# Reading an antibody interface on holo-[acyl-carrier protein] synthase

A tryptophan sits near the start of a helix lined with acidic side chains in holo-[acyl-carrier protein] synthase from Streptosporangiaceae. That helix and the nearby N-terminus form most of the site for the antibody Fv examined here. Every structure and binding effect below is predicted by computer, and none has been measured.

Target sequence: MKLPAVLLGVDIVAADRLATAARRGGETFDRVMGGGGPTFSVKESFIKAVGGRPPGFSWHDFQETGERPAGWAGRLLDEAAAELIASTGLDLPGRAVFTVSGASEKAALVRLPPHAGRVTGAARWGHGSGLFVSLAIVYVRRKGTQ

Starting antibody: VH: QVQLQESGPGLVKPSETLSLTCTVSGFSVKNGYWHWVRQAPGKGLEWLGVIFLGTDPDYNTPFTSRLTISVDTSKNQFSLKLSSVTAADTAVYYCARSRFSALAHWGQGTLVTVSS VL: EIVLTQSPDFQSVTPKEKVTITCRASQSVESFLHWYQQKPDQSPKLLIKHADTLESGIPSRFSGSGSGTDFTLTINSLEAEDAATYYCQQSFSDLWTFGQGTKLEIK

Backbone model:
Amino acid sequence: MKLPAVLLGVDIVAADRLATAARRGGETFDRVMGGGGPTFSVKESFIKAVGGRPPGFSWHDFQETGERPAGWAGRLLDEAAAELIASTGLDLPGRAVFTVSGASEKAALVRLPPHAGRVTGAARWGHGSGLFVSLAIVYVRRKGTQ
Amino acid sequence: QVQLQESGPGLVKPSETLSLTCTVSGFSVKNGYWHWVRQAPGKGLEWLGVIFLGTDPDYNTPFTSRLTISVDTSKNQFSLKLSSVTAADTAVYYCARSRFSALAHWGQGTLVTVSS
Amino acid sequence: EIVLTQSPDFQSVTPKEKVTITCRASQSVESFLHWYQQKPDQSPKLLIKHADTLESGIPSRFSGSGSGTDFTLTINSLEAEDAATYYCQQSFSDLWTFGQGTKLEIK
């Protein structure tokens, strides 16, 4: 299903599989993910939103910011999260906003309506019942409008 | 299935506070954007504001000084308080839930009359 | 504040005819424009979301189009049950607004 002006991605991963990946990846995993399991699942949901890993992909294409989503984007994210919570029974209290750059930015722009601004990702995530669940939107943050 | 039901007094005196509650069934009030919309007799729809639990509400500009929207998670309800009412506040008041930025679910509405 | 201006305010229409209602926004709302139907003594009912997407359960004779500032709701073959007031509404800004409404009556 397409929503106007956003790309949507979901990631659901078993917590034990995530813990195994962290153990095998060690310091490399920690450096790339910047905090382990929740960040990995969030970045996977962004990868799915942009259509997979494009040629030239880097995990550093996604850099977390302290920003809030645009008003309309935040509402779309929260309402998509409500549907996911209803269907899975898992709360999504985690929130984060990322810049999207590099190959992932290019992949997103192929699929997004043309607007001036930065390609931005906003996510919700949670865990429970042995699962991590992440929901992400990717959109163009418009300059000076809301 | 999400259902919304307004409740509260149908008659309020001028200068007092109009207080309404919307009871939500089939969906958790903590996971949605919850709106109030009103309609004066014979007039169009007027958006009053919205709340999402844990954030500051957004209020329509004329109401920023008089309107409070709040959520009660223990009762699965959200509420409207409109202070210092006048006859101009006589309207049918609707609670609503948005889905993907559209108002997909509406209560049946409740008429509130402001009269001496 | 984004003002939505509908045209016409009122229209008397013969069944089976095509009806067109317009909504003009004072500034771009992109595709964040929605259409509602309200029958007398009833709550509003969502018809079209995001300019052109039909809500589940709404008859296919209803359609929407437009983007930016100019939007159209079309009823391709009017039925008697379509007599109602129609509203557009934008959700692009933090402050949501409705158009003033268009009342359709059956001749």

Numbering runs sequentially along each chain, without an antibody numbering scheme. Each mutant is compared with the parent sequence, meaning the best design so far.

## 1. Heavy-chain p.Tyr33Phe

The p.Tyr33Phe mutant comes out far behind in the prediction. This CDR-H1 tyrosine rests against target Arg75, Asp78 and Glu79 and hydrogen-bonds to Asp78. Phenylalanine lacks only the hydroxyl, which suggests that the bond matters, although the mutant cannot be placed reliably on the target.

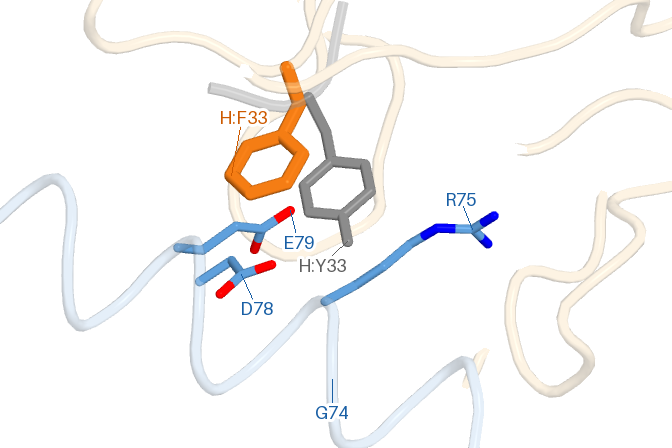
Heavy-chain p.Tyr33Phe, with the old side chain in gray, the new in orange, and target Gly74, Arg75, Asp78 and Glu79 in blue. Dashes in these pictures mark polar contacts in a single prediction; the text goes by what most predictions agree on, which may be fewer bonds.

## 2. Heavy-chain p.Arg99Tyr

In CDR-H3, p.Arg99Tyr is expected to hurt badly. The arginine forms a salt bridge with target Glu83, which a neutral ring cannot reproduce. Lost charge pairing is a plausible cause, but no dependable model of the complex emerges.

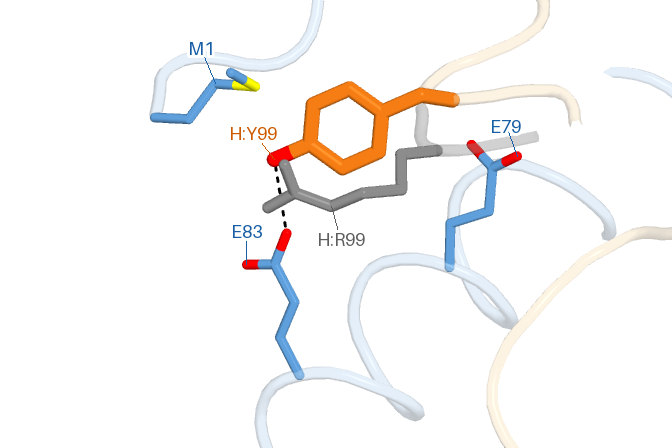
Heavy-chain p.Arg99Tyr with target Met1, Glu79 and Glu83.

## 3. Light-chain p.Glu30Leu

The prediction puts p.Glu30Leu far behind the parent sequence. This CDR-L1 glutamate lies against target His115 and pairs with Arg142. The mutant's placement is uncertain, but leucine presumably leaves that arginine without its negative partner.

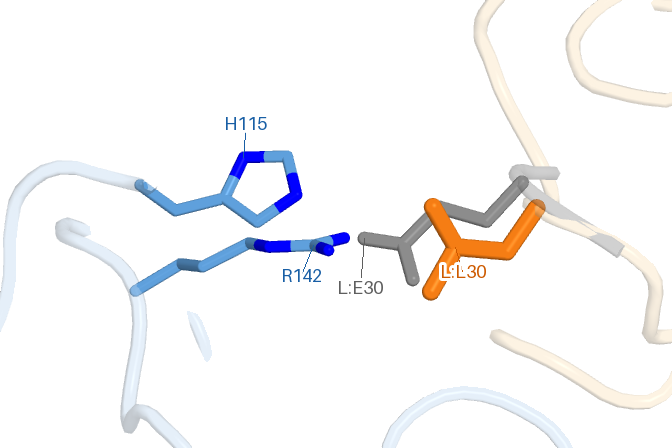
Light-chain p.Glu30Leu with target His115 and Arg142.

## 4. Heavy-chain p.Arg99Gly

With p.Arg99Gly, the design falls far behind in the prediction, and its bound arrangement is unresolved. Glycine may loosen CDR-H3, but the simplest explanation is shared with tyrosine: neither can form the salt bridge to target Glu83.

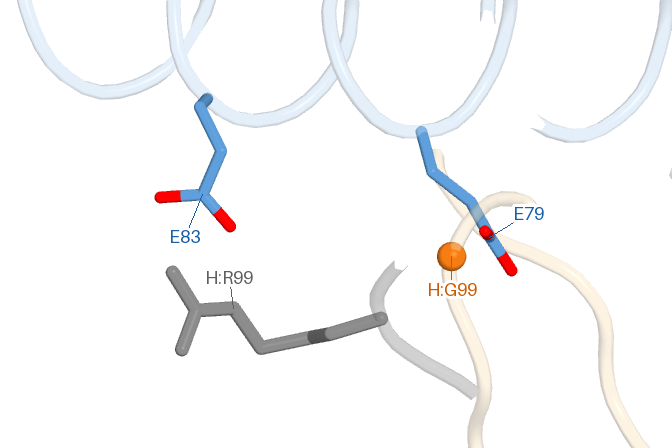
Heavy-chain p.Arg99Gly, overlaid on the parent's pose, with target Glu79 and Glu83.

## 5. Heavy-chain p.Asn31Tyr

The CDR-H1 substitution p.Asn31Tyr is expected to help, and it enters the parent sequence. Asparagine only grazes target Asp78, Ala82 and Ile85, whereas tyrosine settles against Ala82 and Ile85. Its broad ring probably covers this nonpolar patch better than a small amide can.

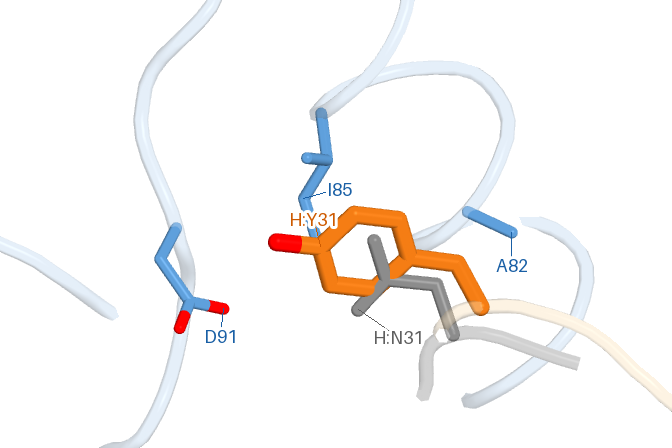
Heavy-chain p.Asn31Tyr with target Ala82, Ile85 and Asp91.

## 6. Light-chain p.Phe32Leu

The p.Phe32Leu mutant comes out behind in the prediction and is dropped. In CDR-L1, phenylalanine spans target Ala5, Trp72 and Leu76, while leucine retains only Trp72. Nearby, light-chain Glu30 shifts its packing from target His115 to Arg142. Hydrophobicity alone seems insufficient without the ring's reach.

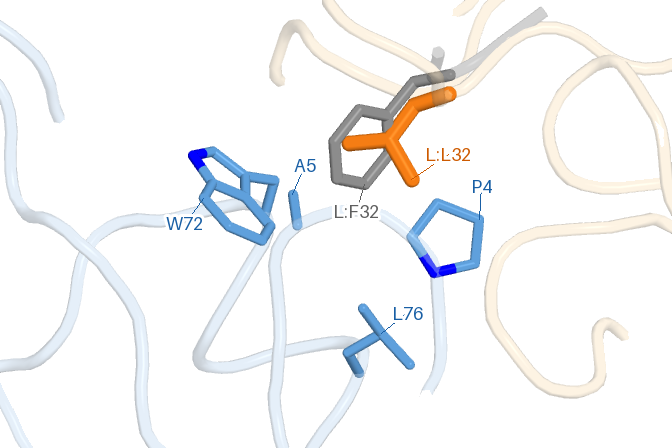
Light-chain p.Phe32Leu with target Pro4, Ala5, Trp72 and Leu76.

## 7. Heavy-chain p.Arg99Lys and light-chain p.His50Val

Together, heavy-chain p.Arg99Lys and light-chain p.His50Val are expected to hurt. Lysine stays positive and touches target Glu83, yet the salt bridge disappears. In CDR-L2, valine gives up histidine's contact with target Pro4.

Light-chain Ser31 also leaves Pro4, and heavy-chain Phe100 loses target Met1 and Leu3. Either poorer charge pairing or a looser hold on the N-terminus could be responsible, so neither substitution can be blamed alone.

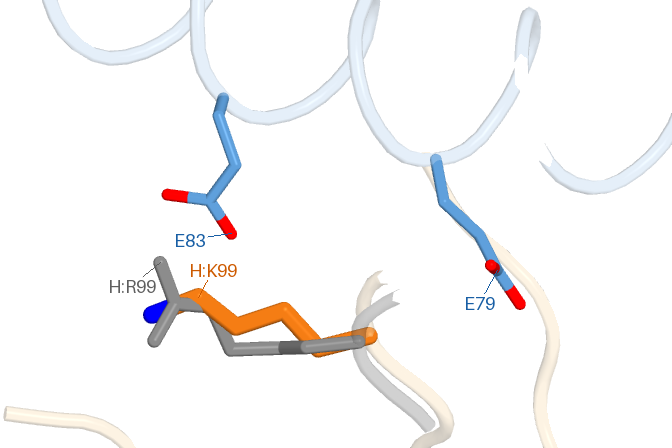
Heavy-chain p.Arg99Lys with target Glu79 and Glu83.

## 8. Heavy-chain p.Phe27Ile and light-chain p.Phe32Arg

Combining heavy-chain p.Phe27Ile with light-chain p.Phe32Arg leaves the mutant far behind in the prediction. In the parent, the heavy-chain ring covers target Ala82 and Ala86, and the light-chain ring meets Ala5, Trp72 and Leu76. Putting a charge into that nonpolar cluster is probably costly, but with paired changes and no trustworthy structure, the cause stays open.

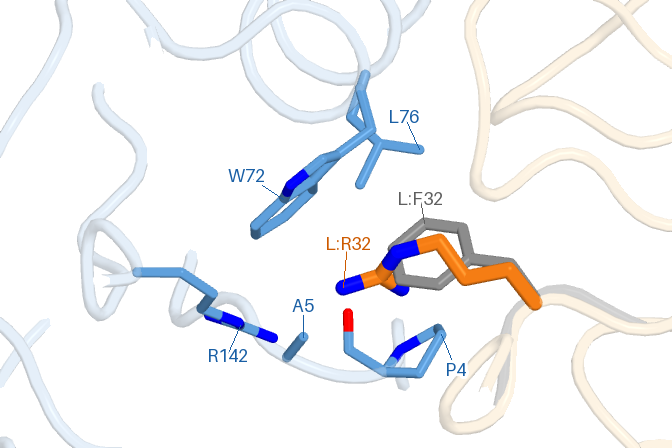
Light-chain p.Phe32Arg, overlaid on the parent's pose, with target Pro4, Ala5, Trp72, Leu76 and Arg142.

## 9. Heavy-chain p.Tyr33Pro

The p.Tyr33Pro substitution is expected to hurt severely. Proline removes both the ring lying along the target helix and the hydroxyl available to target Asp78, and it may distort the loop. As with phenylalanine here, no convincing bound position is found, consistent with a need for the hydrogen bond.

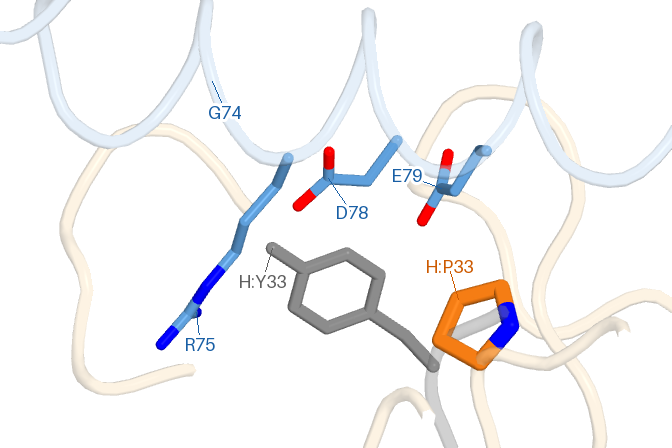
Heavy-chain p.Tyr33Pro with target Gly74, Arg75, Asp78 and Glu79.

## 10. Heavy-chain p.Phe27Ile

On its own, p.Phe27Ile comes out behind in the prediction. Isoleucine at this CDR-H1 position makes no lasting contact, apparently being too short to reach target Ala82 and Ala86. The setback is smaller than in mutant 8, suggesting that light-chain Arg32 adds harm there.

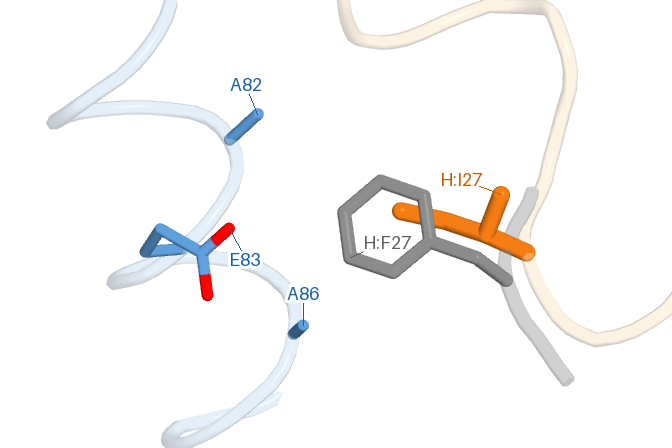
Heavy-chain p.Phe27Ile with target Ala82, Glu83 and Ala86.

## 11. Heavy-chain p.Asp56Asn and p.Phe100Tyr

The mutant carrying p.Asp56Asn and p.Phe100Tyr comes out ahead in the prediction and becomes the parent sequence. In CDR-H3, tyrosine preserves the packing against target Met1, Leu3 and Ala80 and the backbone hydrogen bond to Glu79. It adds packing with Leu76 and Glu79, while contact with Glu83 drops away.

Neither residue at CDR-H2 position 56 steadily touches the target, though removing a negative charge could ease the approach to an acidic helix. The gain belongs to the pair.

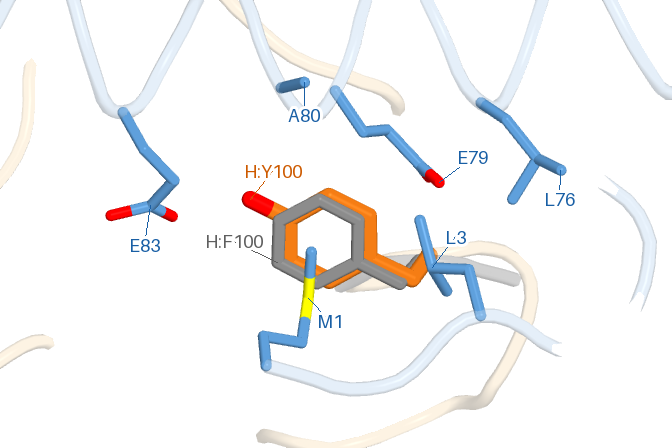
Heavy-chain p.Phe100Tyr with target Met1, Leu3, Leu76, Glu79, Ala80 and Glu83.

## 12. Light-chain p.Ser93Gln and p.Trp96Asp

In CDR-L3, p.Ser93Gln with p.Trp96Asp is expected to hurt, so neither is kept. Aspartate gains a salt bridge to target Arg75, which tryptophan only brushes. However, glutamine loses serine's backbone hydrogen bond to that arginine, and light-chain Phe32 slips off target Ala5. The new charge pair apparently cannot repay these losses and the removal of a bulky ring.

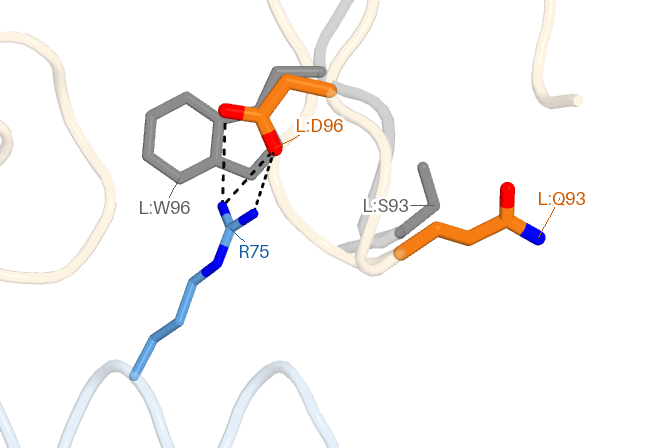
Light-chain p.Ser93Gln and p.Trp96Asp with target Arg75.

## 13. Heavy-chain p.Phe52Tyr and p.Tyr100Leu

The prediction places p.Phe52Tyr with p.Tyr100Leu behind the parent sequence. The new CDR-H2 tyrosine stays against target Asp78 and adds hydrogen bonds to Arg95 and Arg124. Elsewhere, heavy-chain Tyr31 and Arg99 gain packing with target Asp91 and Glu83, respectively, and light-chain Asp52 pairs with target Lys2.

Leucine keeps target Leu76, Ala80 and the backbone bond to Glu79, but no longer packs against Met1, Leu3 or Glu79. That loss may outweigh the gains, although neither substitution is tested alone.

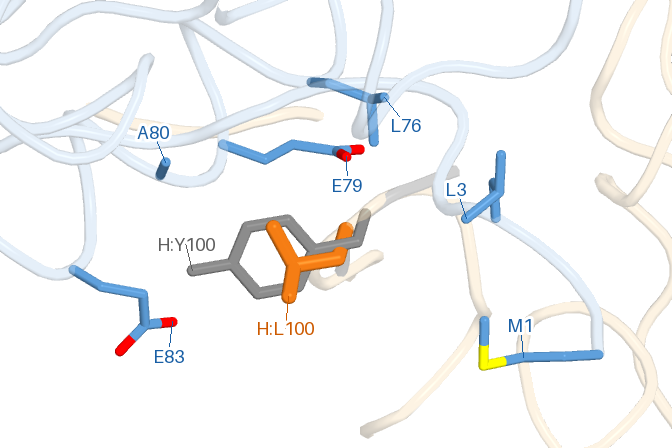
Heavy-chain p.Tyr100Leu with target Met1, Leu3, Leu76, Glu79, Ala80 and Glu83.

## 14. Heavy-chain p.Thr55Arg

The CDR-H2 substitution p.Thr55Arg is expected to help and is carried forward. Threonine has no stable contact, whereas the longer arginine forms a salt bridge with target Asp78. It also approaches the positive target Arg95, but attraction seems to prevail. Meanwhile, heavy-chain Tyr31 gains contact with target Asp91, and heavy-chain Phe27 loses target Ala86.

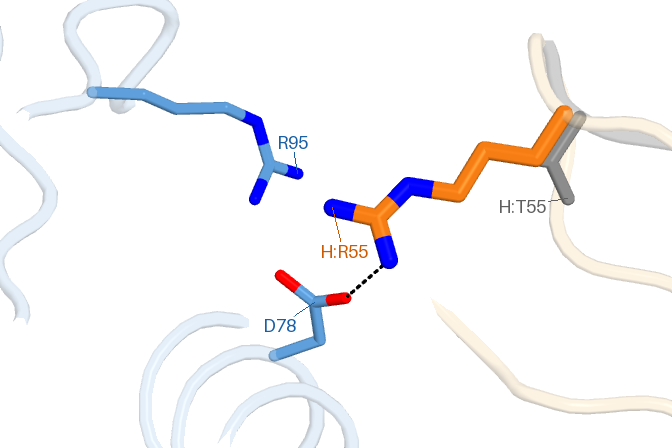
Heavy-chain p.Thr55Arg with target Asp78 and Arg95.

## The resulting design

Mutant 14 is the best overall and comes out far ahead of the starting antibody in the prediction. It carries heavy-chain p.Asn31Tyr, p.Thr55Arg, p.Asp56Asn and p.Phe100Tyr with an unchanged light chain, and its interface is modelled with confidence.

Final sequence: VH: QVQLQESGPGLVKPSETLSLTCTVSGFSVKYGYWHWVRQAPGKGLEWLGVIFLGRNPDYNTPFTSRLTISVDTSKNQFSLKLSSVTAADTAVYYCARSRYSALAHWGQGTLVTVSS VL: EIVLTQSPDFQSVTPKEKVTITCRASQSVESFLHWYQQKPDQSPKLLIKHADTLESGIPSRFSGSGSGTDFTLTINSLEAEDAATYYCQQSFSDLWTFGQGTKLEIK

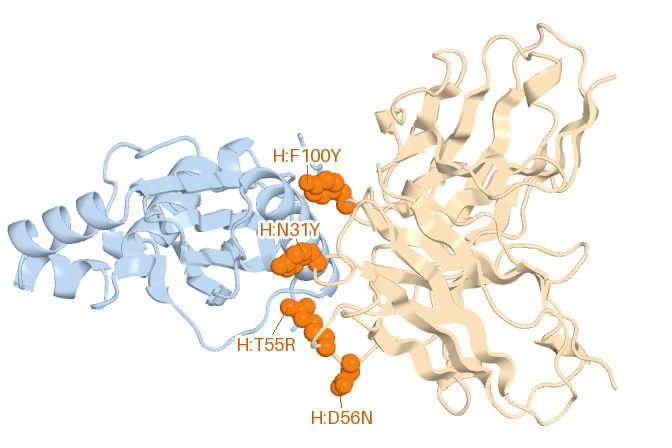
The final complex, with the target in pale blue, the antibody in pale orange and the substituted side chains as orange spheres.

## What this target wants

Along the helix's acidic face, the predictions favor arginines and hydrogen-bond donors. Heavy-chain Arg97 and Arg99 meet target Glu83, heavy-chain Tyr33 and Arg55 meet target Asp78, and CDR-H3 hydrogen-bonds to target Glu79. The charges reverse on the light chain, where Glu30 and Asp94 pair with target Arg142 and Arg75.

Over the nonpolar patches, aromatic rings are favored: heavy-chain Phe27 and Tyr31 around target Ala82, heavy-chain Tyr100 between the helix and N-terminus, and light-chain Phe32 against target Trp72.

The predictions argue against trading rings for smaller aliphatic side chains, removing the heavy-chain Tyr33 hydroxyl, or neutralizing heavy-chain Arg99 or light-chain Glu30. They favor building out from lightly engaged positions while keeping established contacts intact.